# Mutating a minibinder against an ArsR family regulator

The target is an ArsR family transcriptional regulator from Sphingomonadales.

Target sequence: MASSAKTIRAKVLAVVASSGEAGVIGDDVANALDLHVTQVRSRLSELVAGKKVADSKKRRKGASGRSGCVWVLPEFAPADNDNDTQDGAA

Starting binder: MSDDDDDEIRKIMAKDVDELKKKYPGLPEEFLELQKKLAENGDLPSEEVTKIVKKQKKILKKYLKKQK

Computed backbone of the complex, before any changes:
Amino acid sequence: MASSAKTIRAKVLAVVASSGEAGVIGDDVANALDLHVTQVRSRLSELVAGKKVADSKKRRKGASGRSGCVWVLPEFAPADNDNDTQDGAA
Amino acid sequence: MSDDDDDEIRKIMAKDVDELKKKYPGLPEEFLELQKKLAENGDLPSEEVTKIVKKQKKILKKYLKKQK
């Protein structure tokens, strides 16, 4: 773990951006970064709060068999500009 | 355009510049400069990141073709 949270956040954003419209789940990002998915989820939460990453409203089963949110850049998300999915929290 | 290189592109995009220099010799300096910009500016707007990454993906697709 040589990278700071800021550096890891930038890498996560780069991975999400590289997947374009198709998006990635947290497992995809973790595999690309060679990190634990828990570190990736923390960075994704930060990016979502900063409106740099958005929930595509799709789910995809990862290699682990767990279903995960498909993350995209906000320009590829289905919501209108102000319409975040607030129900996803619980 | 969706191709089989997407997984490799994601892995490349996840690496530090130093690591890229070691693992992908011949990767153009333009790509490395863009990667450095992403790494140093973790708070870039998503629109800026999109532009940078689109440029990087074009470079990578050319690079990966040449490796064949």
């Amino acid at each position: 773990m040589a990278s700071s949270a800021k550096t890891i956040r930038a890498k996560v954003l780069a991975v999400v951006a590289s997947s374009g419209e198709a998006g990635v789940i947290g497992d995809d990002v973790a595999n690309a970064l060679d990190l634990h998915v828990t570190q990736v989820r923390s960075r994704l939460s930060e990016l979502v709060a900063g409106k740099k990453v958005a929930d595509s409203k799709k789910r995809r089963k990862g290699a682990s068999g767990r279903s995960g949110c498909v993350w995209v850049l906000p320009e590829f998300a289905p919501a209108d500009n102000d319409n975040d999915t607030q129900d996803g929290a619980a | 355009m969706s191709d089989d290189d997407d997984d490799e592109i994601r892995k490349i995009m996840a690496k530090d510049v130093d690591e890229l220099k070691k693992k992908y010799p011949g990767l153009p300096e333009e790509f490395l400069e863009l990667q450095k910009k992403l790494a140093e500016n973790g708070d870039l707007p998503s629109e800026e990141v999109t532009k940078i990454v689109k440029k990087q993906k074009k470079i990578l697709k050319k690079y990966l073709k040449k490796q064949k």

Every structure and effect described here is a model's prediction, and none has been checked by experiment.

## T50Y

Thr50, in the binder's fourth helix, rests against the target's Glu75 and forms a hydrogen bond with it. Replacing it with tyrosine gives a predicted gain, and this design becomes the incumbent, the best so far and the basis for further mutations.

Tyr50 trades Glu75 for the target's Leu73 and Phe76, while binder Lys11 picks up a contact with target Ala32. An aromatic ring covering two hydrophobic side chains is probably worth more than a hydrogen bond that must compete with water.

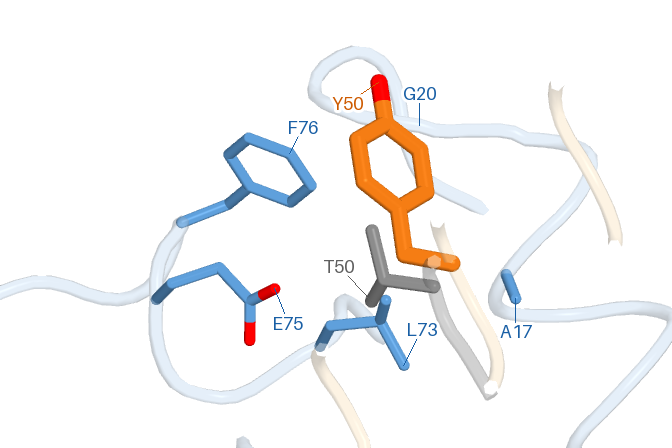
T50Y, with the old side chain in gray, the new one in orange, and target residues including Leu73, Glu75 and Phe76 in blue. These views use one predicted model apiece and draw its polar contacts as dashes; only those that persist from model to model count as bonds in the text.

## E47D

Glu47, also in the binder's fourth helix, only grazes the target's Glu75. Shortening it to aspartate leaves computed binding about level, so the incumbent stays. Asp47 keeps the same charge and the same marginal contact, which may be why so little changes.

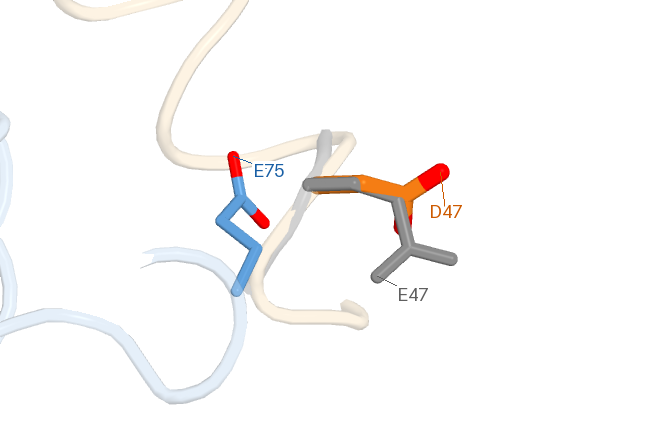
E47D beside the target's Glu75.

## L44Q

Binder Leu44 lies in a loop and hydrogen-bonds through its backbone to target Lys52. With glutamine here, the modelled interaction gets weaker.

Gln44 loses that bond and merely brushes the target's Leu13 and Lys52. A new contact between binder Arg10 and target Val24 does not make up the difference. Leucine may help hold the loop in a shape that presents its backbone to the target.

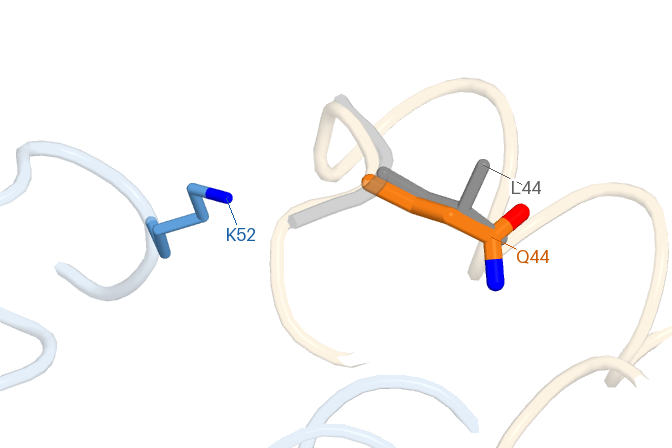
L44Q near the target's Lys52.

## D7W

Asp7, in the binder's first helix, makes only glancing contact with target Asn31. Mutating it to tryptophan brings a large predicted loss.

Trp7 finds no stable partner, and two nearby contacts disappear: binder Arg10 with target Val15, and binder Lys11 with target Ala32. The bulky ring seems to disturb how this helix sits while adding no packing of its own.

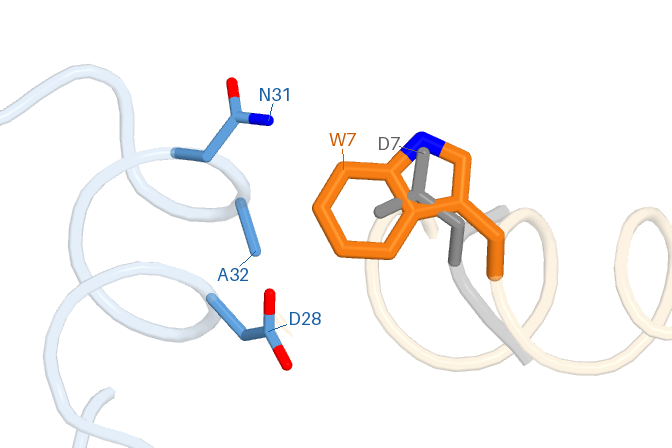
D7W with the target's Asp28, Asn31 and Ala32.

## L44I

This design swaps binder Leu44, whose backbone bonds to target Lys52, for its isomer isoleucine. Computed binding goes down.

The hydrogen bond survives, so the contacts do not explain the loss. Since both a polar and a hydrophobic replacement fall short, leucine's particular shape may matter to the loop.

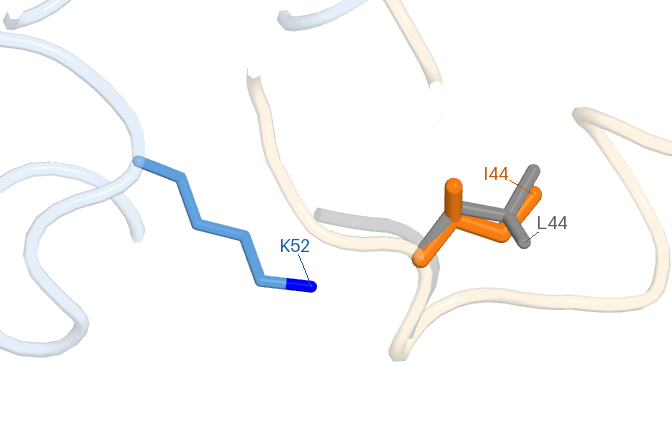
L44I next to the target's Lys52.

## D43K

The neighboring binder residue, Asp43, also makes a backbone hydrogen bond to target Lys52. When lysine reverses its charge, the modelled interaction becomes much weaker.

The binder can no longer be placed reliably on the target, so there are no new contacts to interpret. Plausibly, an acidic side chain suits the surroundings of Lys52, whereas another positive charge is repelled.

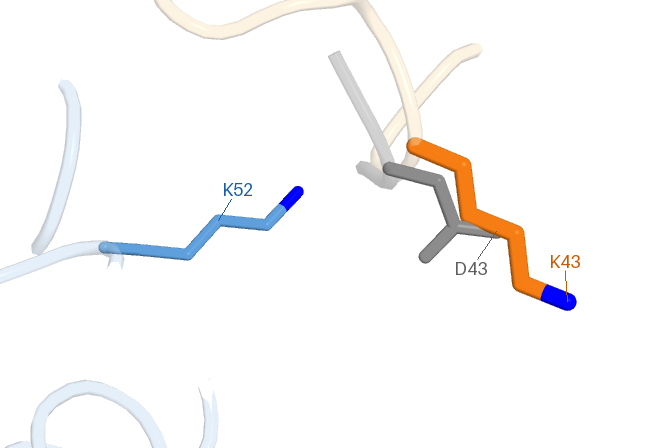
D43K laid onto the incumbent's pose, with the target's Lys52.

## E47Y

Tyrosine now replaces binder Glu47, at the fringe of target Glu75. The prediction shows neither a clear gain nor a clear loss, and the incumbent is kept.

Tyr47 has no lasting contact with the target, and the binder adopts a different pose. The tie therefore compares two arrangements and says little about the ring itself.

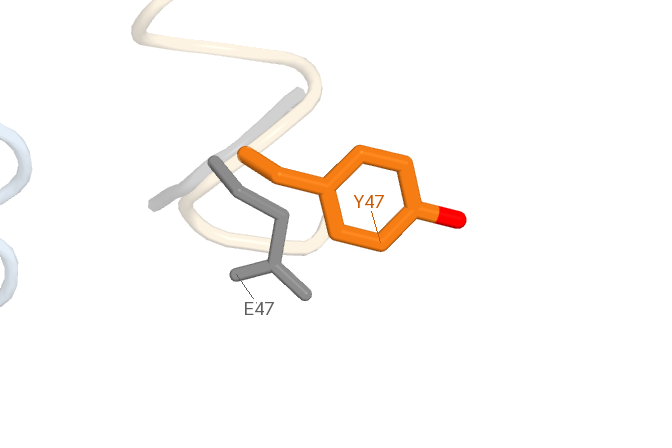
E47Y with the old binder laid onto the new pose and no target residue close enough to draw.

## L38F and D43Y

Two binder residues become aromatic together: Leu38 in the third helix, which skims the target's Ala10 and Ala14, and Asp43, with its backbone bond to target Lys52. Computed binding falls sharply.

No dependable pose emerges, and neither mutation can be blamed alone. Together with D43K, the result is consistent with a need for aspartate at position 43, though Phe38 could also crowd its neighbors.

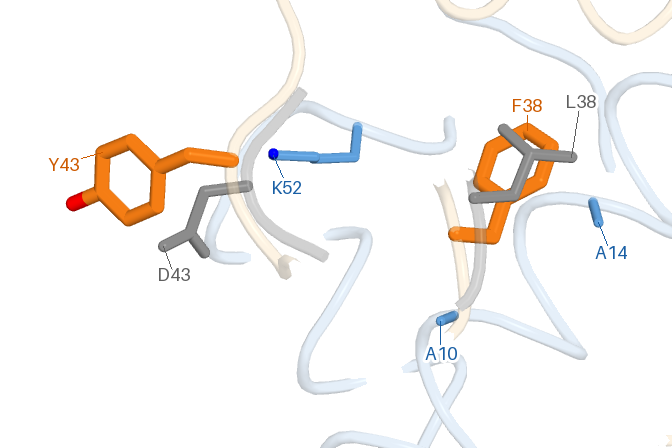
L38F and D43Y laid onto the incumbent's pose, with the target's Ala10, Ala14 and Lys52.

## Y50K

Binder Tyr50, which lies against the target's Leu73 and Phe76, is changed to lysine. The result is a large predicted loss.

The binder's placement becomes uncertain. Lysine might look like a partner for target Glu75, but the comparison of threonine, tyrosine and lysine suggests that this position chiefly rewards covering the hydrophobic patch.

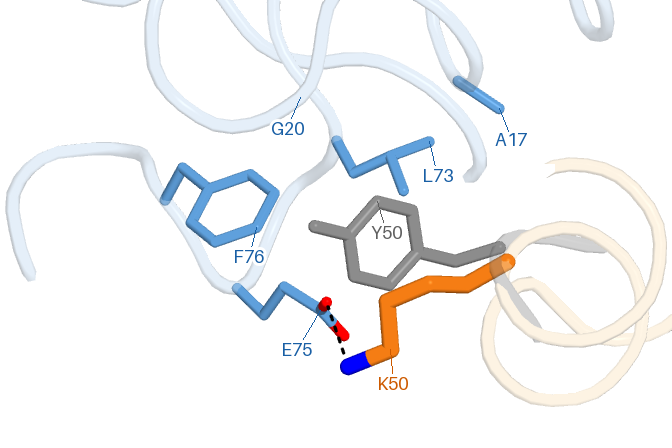
Y50K among target residues including Leu73, Glu75 and Phe76.

## S46R

Ser46, in the binder's fourth helix, forms a hydrogen bond with target Glu75. Arginine in its place makes the modelled interaction far weaker.

Arg46 does form a salt bridge with Glu75, and it leans on the target's Lys52 and Pro74. However, binder Asp43 loses its backbone bond to Lys52, and binder Lys11 leaves target Ala32. Accommodating the long side chain probably shifts the binder, so an attractive local contact comes at the expense of others.

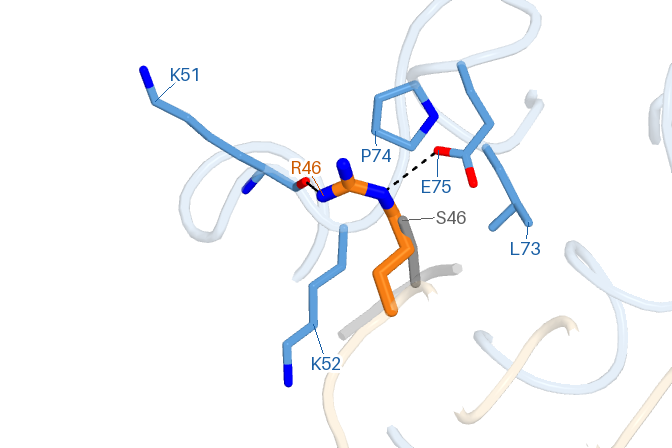
S46R with target residues including Lys52, Pro74 and Glu75.

## R10E and K57T

Binder Arg10, in the first helix, lies against target Val15. Binder Lys57, in the fourth, contacts target Ser18 and hydrogen-bonds to its backbone. Changing them to glutamate and threonine, respectively, leaves predicted binding essentially unchanged, and neither mutation is kept.

The pose is different. Glu10 now touches the target's Ile8, hydrogen-bonds to its Gln39 and forms a salt bridge with its Arg43, while Thr57 has no consistent partner. New contacts may offset the lost ones, so the tie does not show that the original residues are dispensable.

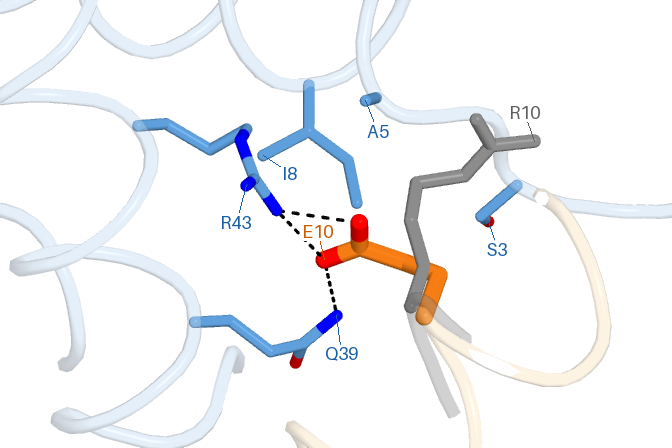
R10E with the old binder laid onto the new pose, near target residues including Ile8, Gln39 and Arg43.

## D6M

Asp6, in the binder's first helix, has no persistent contact with the target. With methionine there, computed binding goes up, and the incumbent now carries D6M alongside T50Y.

Met6 itself only brushes the target's Ser18 and Ser19. One helical turn away, however, binder Arg10 gains hydrogen bonds to target Ser19 and the backbone of target Gly23, plus packing against target Val24. The benefit looks largely indirect: removing a nearby negative charge may free the arginine to reach across the interface.

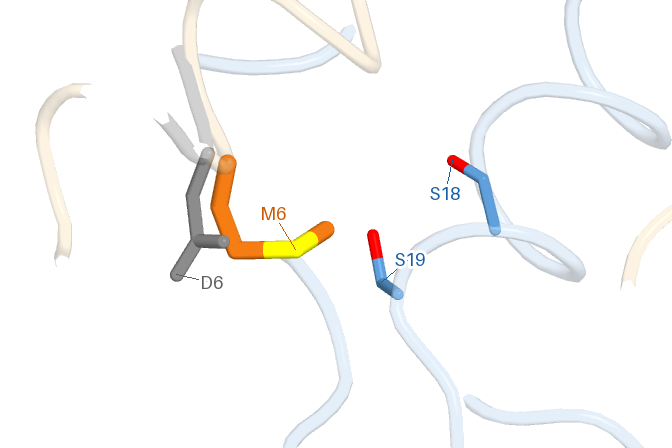
D6M beside the target's Ser18 and Ser19.

## P45H

Pro45, a binder loop residue in light contact with target Lys52, becomes histidine. The modelled interaction holds about steady, and the incumbent is unchanged. His45 touches Lys52 just as lightly, suggesting that proline's rigidity is not essential here.

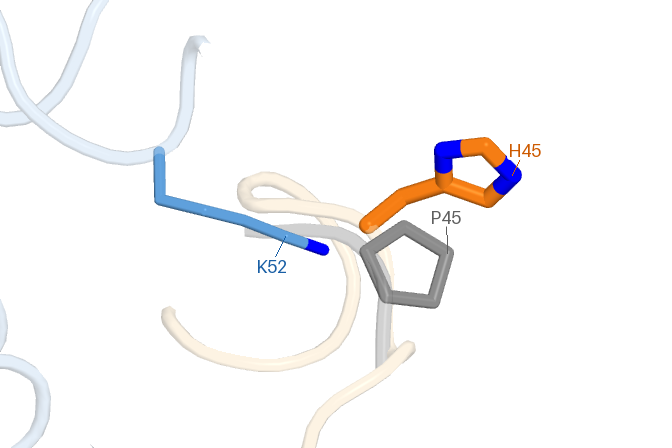
P45H near the target's Lys52.

## A14N

The binder's Ala14, in its first helix, nestles against the target's Ala32 and Leu33. Substituting asparagine sends computed binding steeply down.

The model finds no convincing pose. A larger, polar amide probably fits poorly where a methyl group meets a hydrophobic surface, since it would shed water without finding replacement hydrogen bonds.

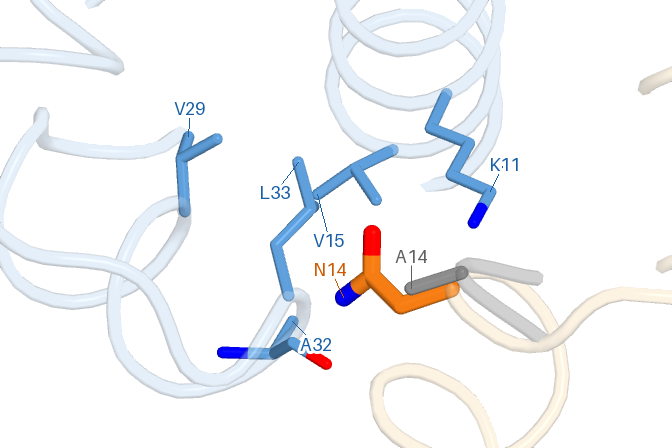
A14N laid onto the incumbent's pose, with target residues including Val15, Ala32 and Leu33.

## A14P

Proline takes the place of the same binder alanine, next to target Ala32 and Leu33. The predicted loss is large.

Again the pose is unresolved. Although compact and nonpolar, proline lacks the backbone amide hydrogen used in helical bonding, and it likely distorts the first helix.

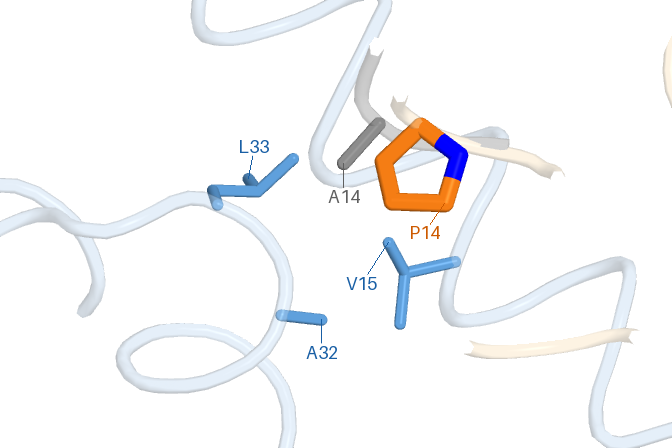
A14P with the target's Val15, Ala32 and Leu33.

## K57P

Binder Lys57, which lies against target Ser18 and bonds to its backbone, is mutated to proline. The modelled interaction weakens greatly.

No trustworthy placement remains. Proline cannot supply lysine's hydrogen bond and may also kink the fourth helix. Backbone damage would fit the milder outcome with threonine, although that design also carries R10E and sits differently.

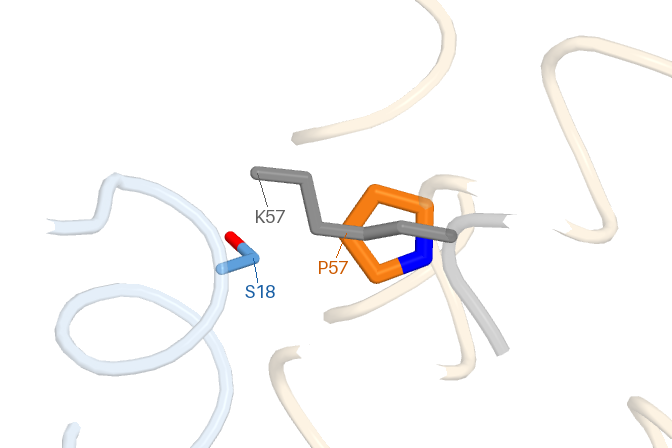
K57P laid onto the incumbent's pose, beside the target's Ser18.

## K37I and G42A

Lys37, in the binder's third helix, becomes isoleucine, and Gly42, in the following loop, becomes alanine. Neither original residue keeps up a contact with the target. Together the mutations yield a predicted gain, and both join the incumbent.

Ala42 now packs against target Lys6, while Ile37 still has no regular target partner. Alanine adds a methyl group and may stiffen the loop, and isoleucine could affect packing within the binder. Neither is tried alone, so the credit cannot be assigned.

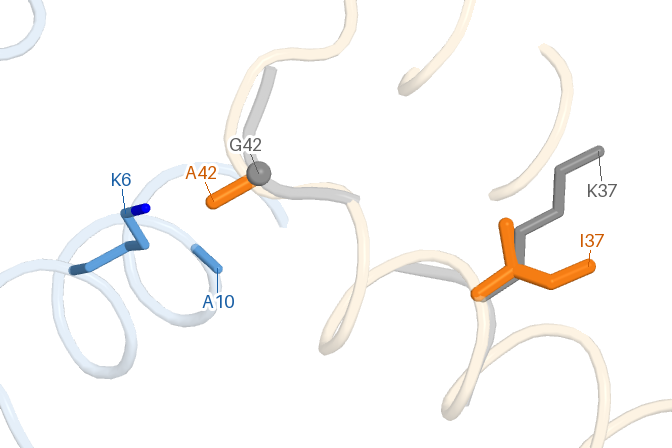
K37I and G42A with the target's Lys6 and Ala10.

## A14F

Binder Ala14, seated on target Ala32 and Leu33, is enlarged to phenylalanine. Computed binding drops a long way.

The ring reaches the target's Ala14, Val15, Ser18 and Leu33, and binder Val53 also gains contact with target Ala14. But binder Arg10 loses its packing against target Val15 and Val24, as does binder Lys57 against target Ser18. The ring appears to displace established contacts. All three replacements suggest that this position needs a small, helix-friendly residue.

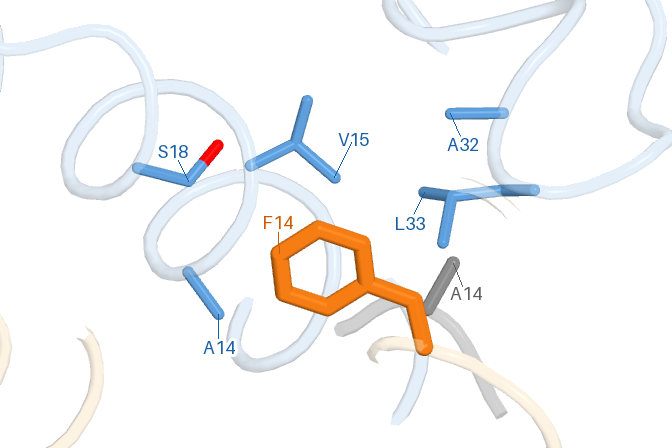
A14F among the target's Ala14, Val15, Ser18, Ala32 and Leu33.

## The final design: D6M, K37I, G42A and T50Y

The best design combines these four mutations and shows a large predicted gain over the starting binder, with a confidently modelled interface.

Final binder: MSDDDMDEIRKIMAKDVDELKKKYPGLPEEFLELQKILAENADLPSEEVYKIVKKQKKILKKYLKKQK

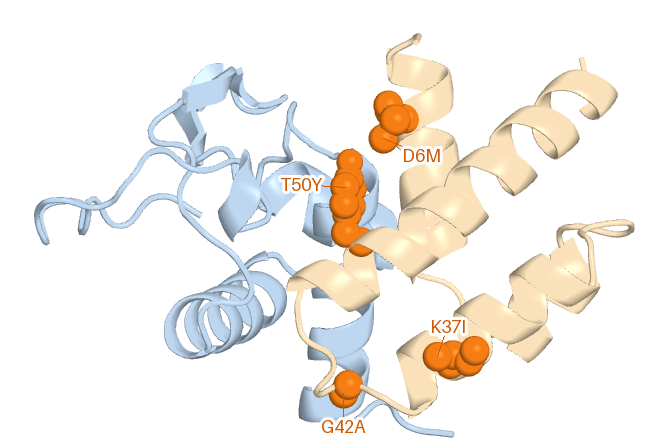
The final complex, with the target in pale blue, the binder in pale orange and the side chains that differ from the start as orange spheres.

## What this target wants from a binder

Along the binder's first helix, the predictions favor a small alanine at position 14 against target Ala32 and Leu33. They also favor an arginine at 10 that can both pack against target Val15 and Val24 and hydrogen-bond to target Ser19 and Gly23, apparently helped by methionine in place of aspartate at 6. Just beyond the helix, binder Asp16 forms a salt bridge with target Lys11, though no mutation probes it.

In the fourth helix, they favor an aromatic tyrosine at 50 over target Ala17, Leu73 and Phe76. Binder Val49 and Val53 add nonpolar packing, and Lys57 reaches the backbone of target Ser18. In the preceding loop, Asp43 and Leu44 are best retained, with their backbones bonded to target Lys52, and Ala42 is favored when paired with Ile37. Binder positions 45 and 47 tolerate the changes tried without benefiting.

The predictions disfavor proline at helical positions 14 and 57, lysine at 43 or 50, and bulky replacements at 7, 14 or 46. Added contacts tend to help computed binding when the rest of the interface stays in place.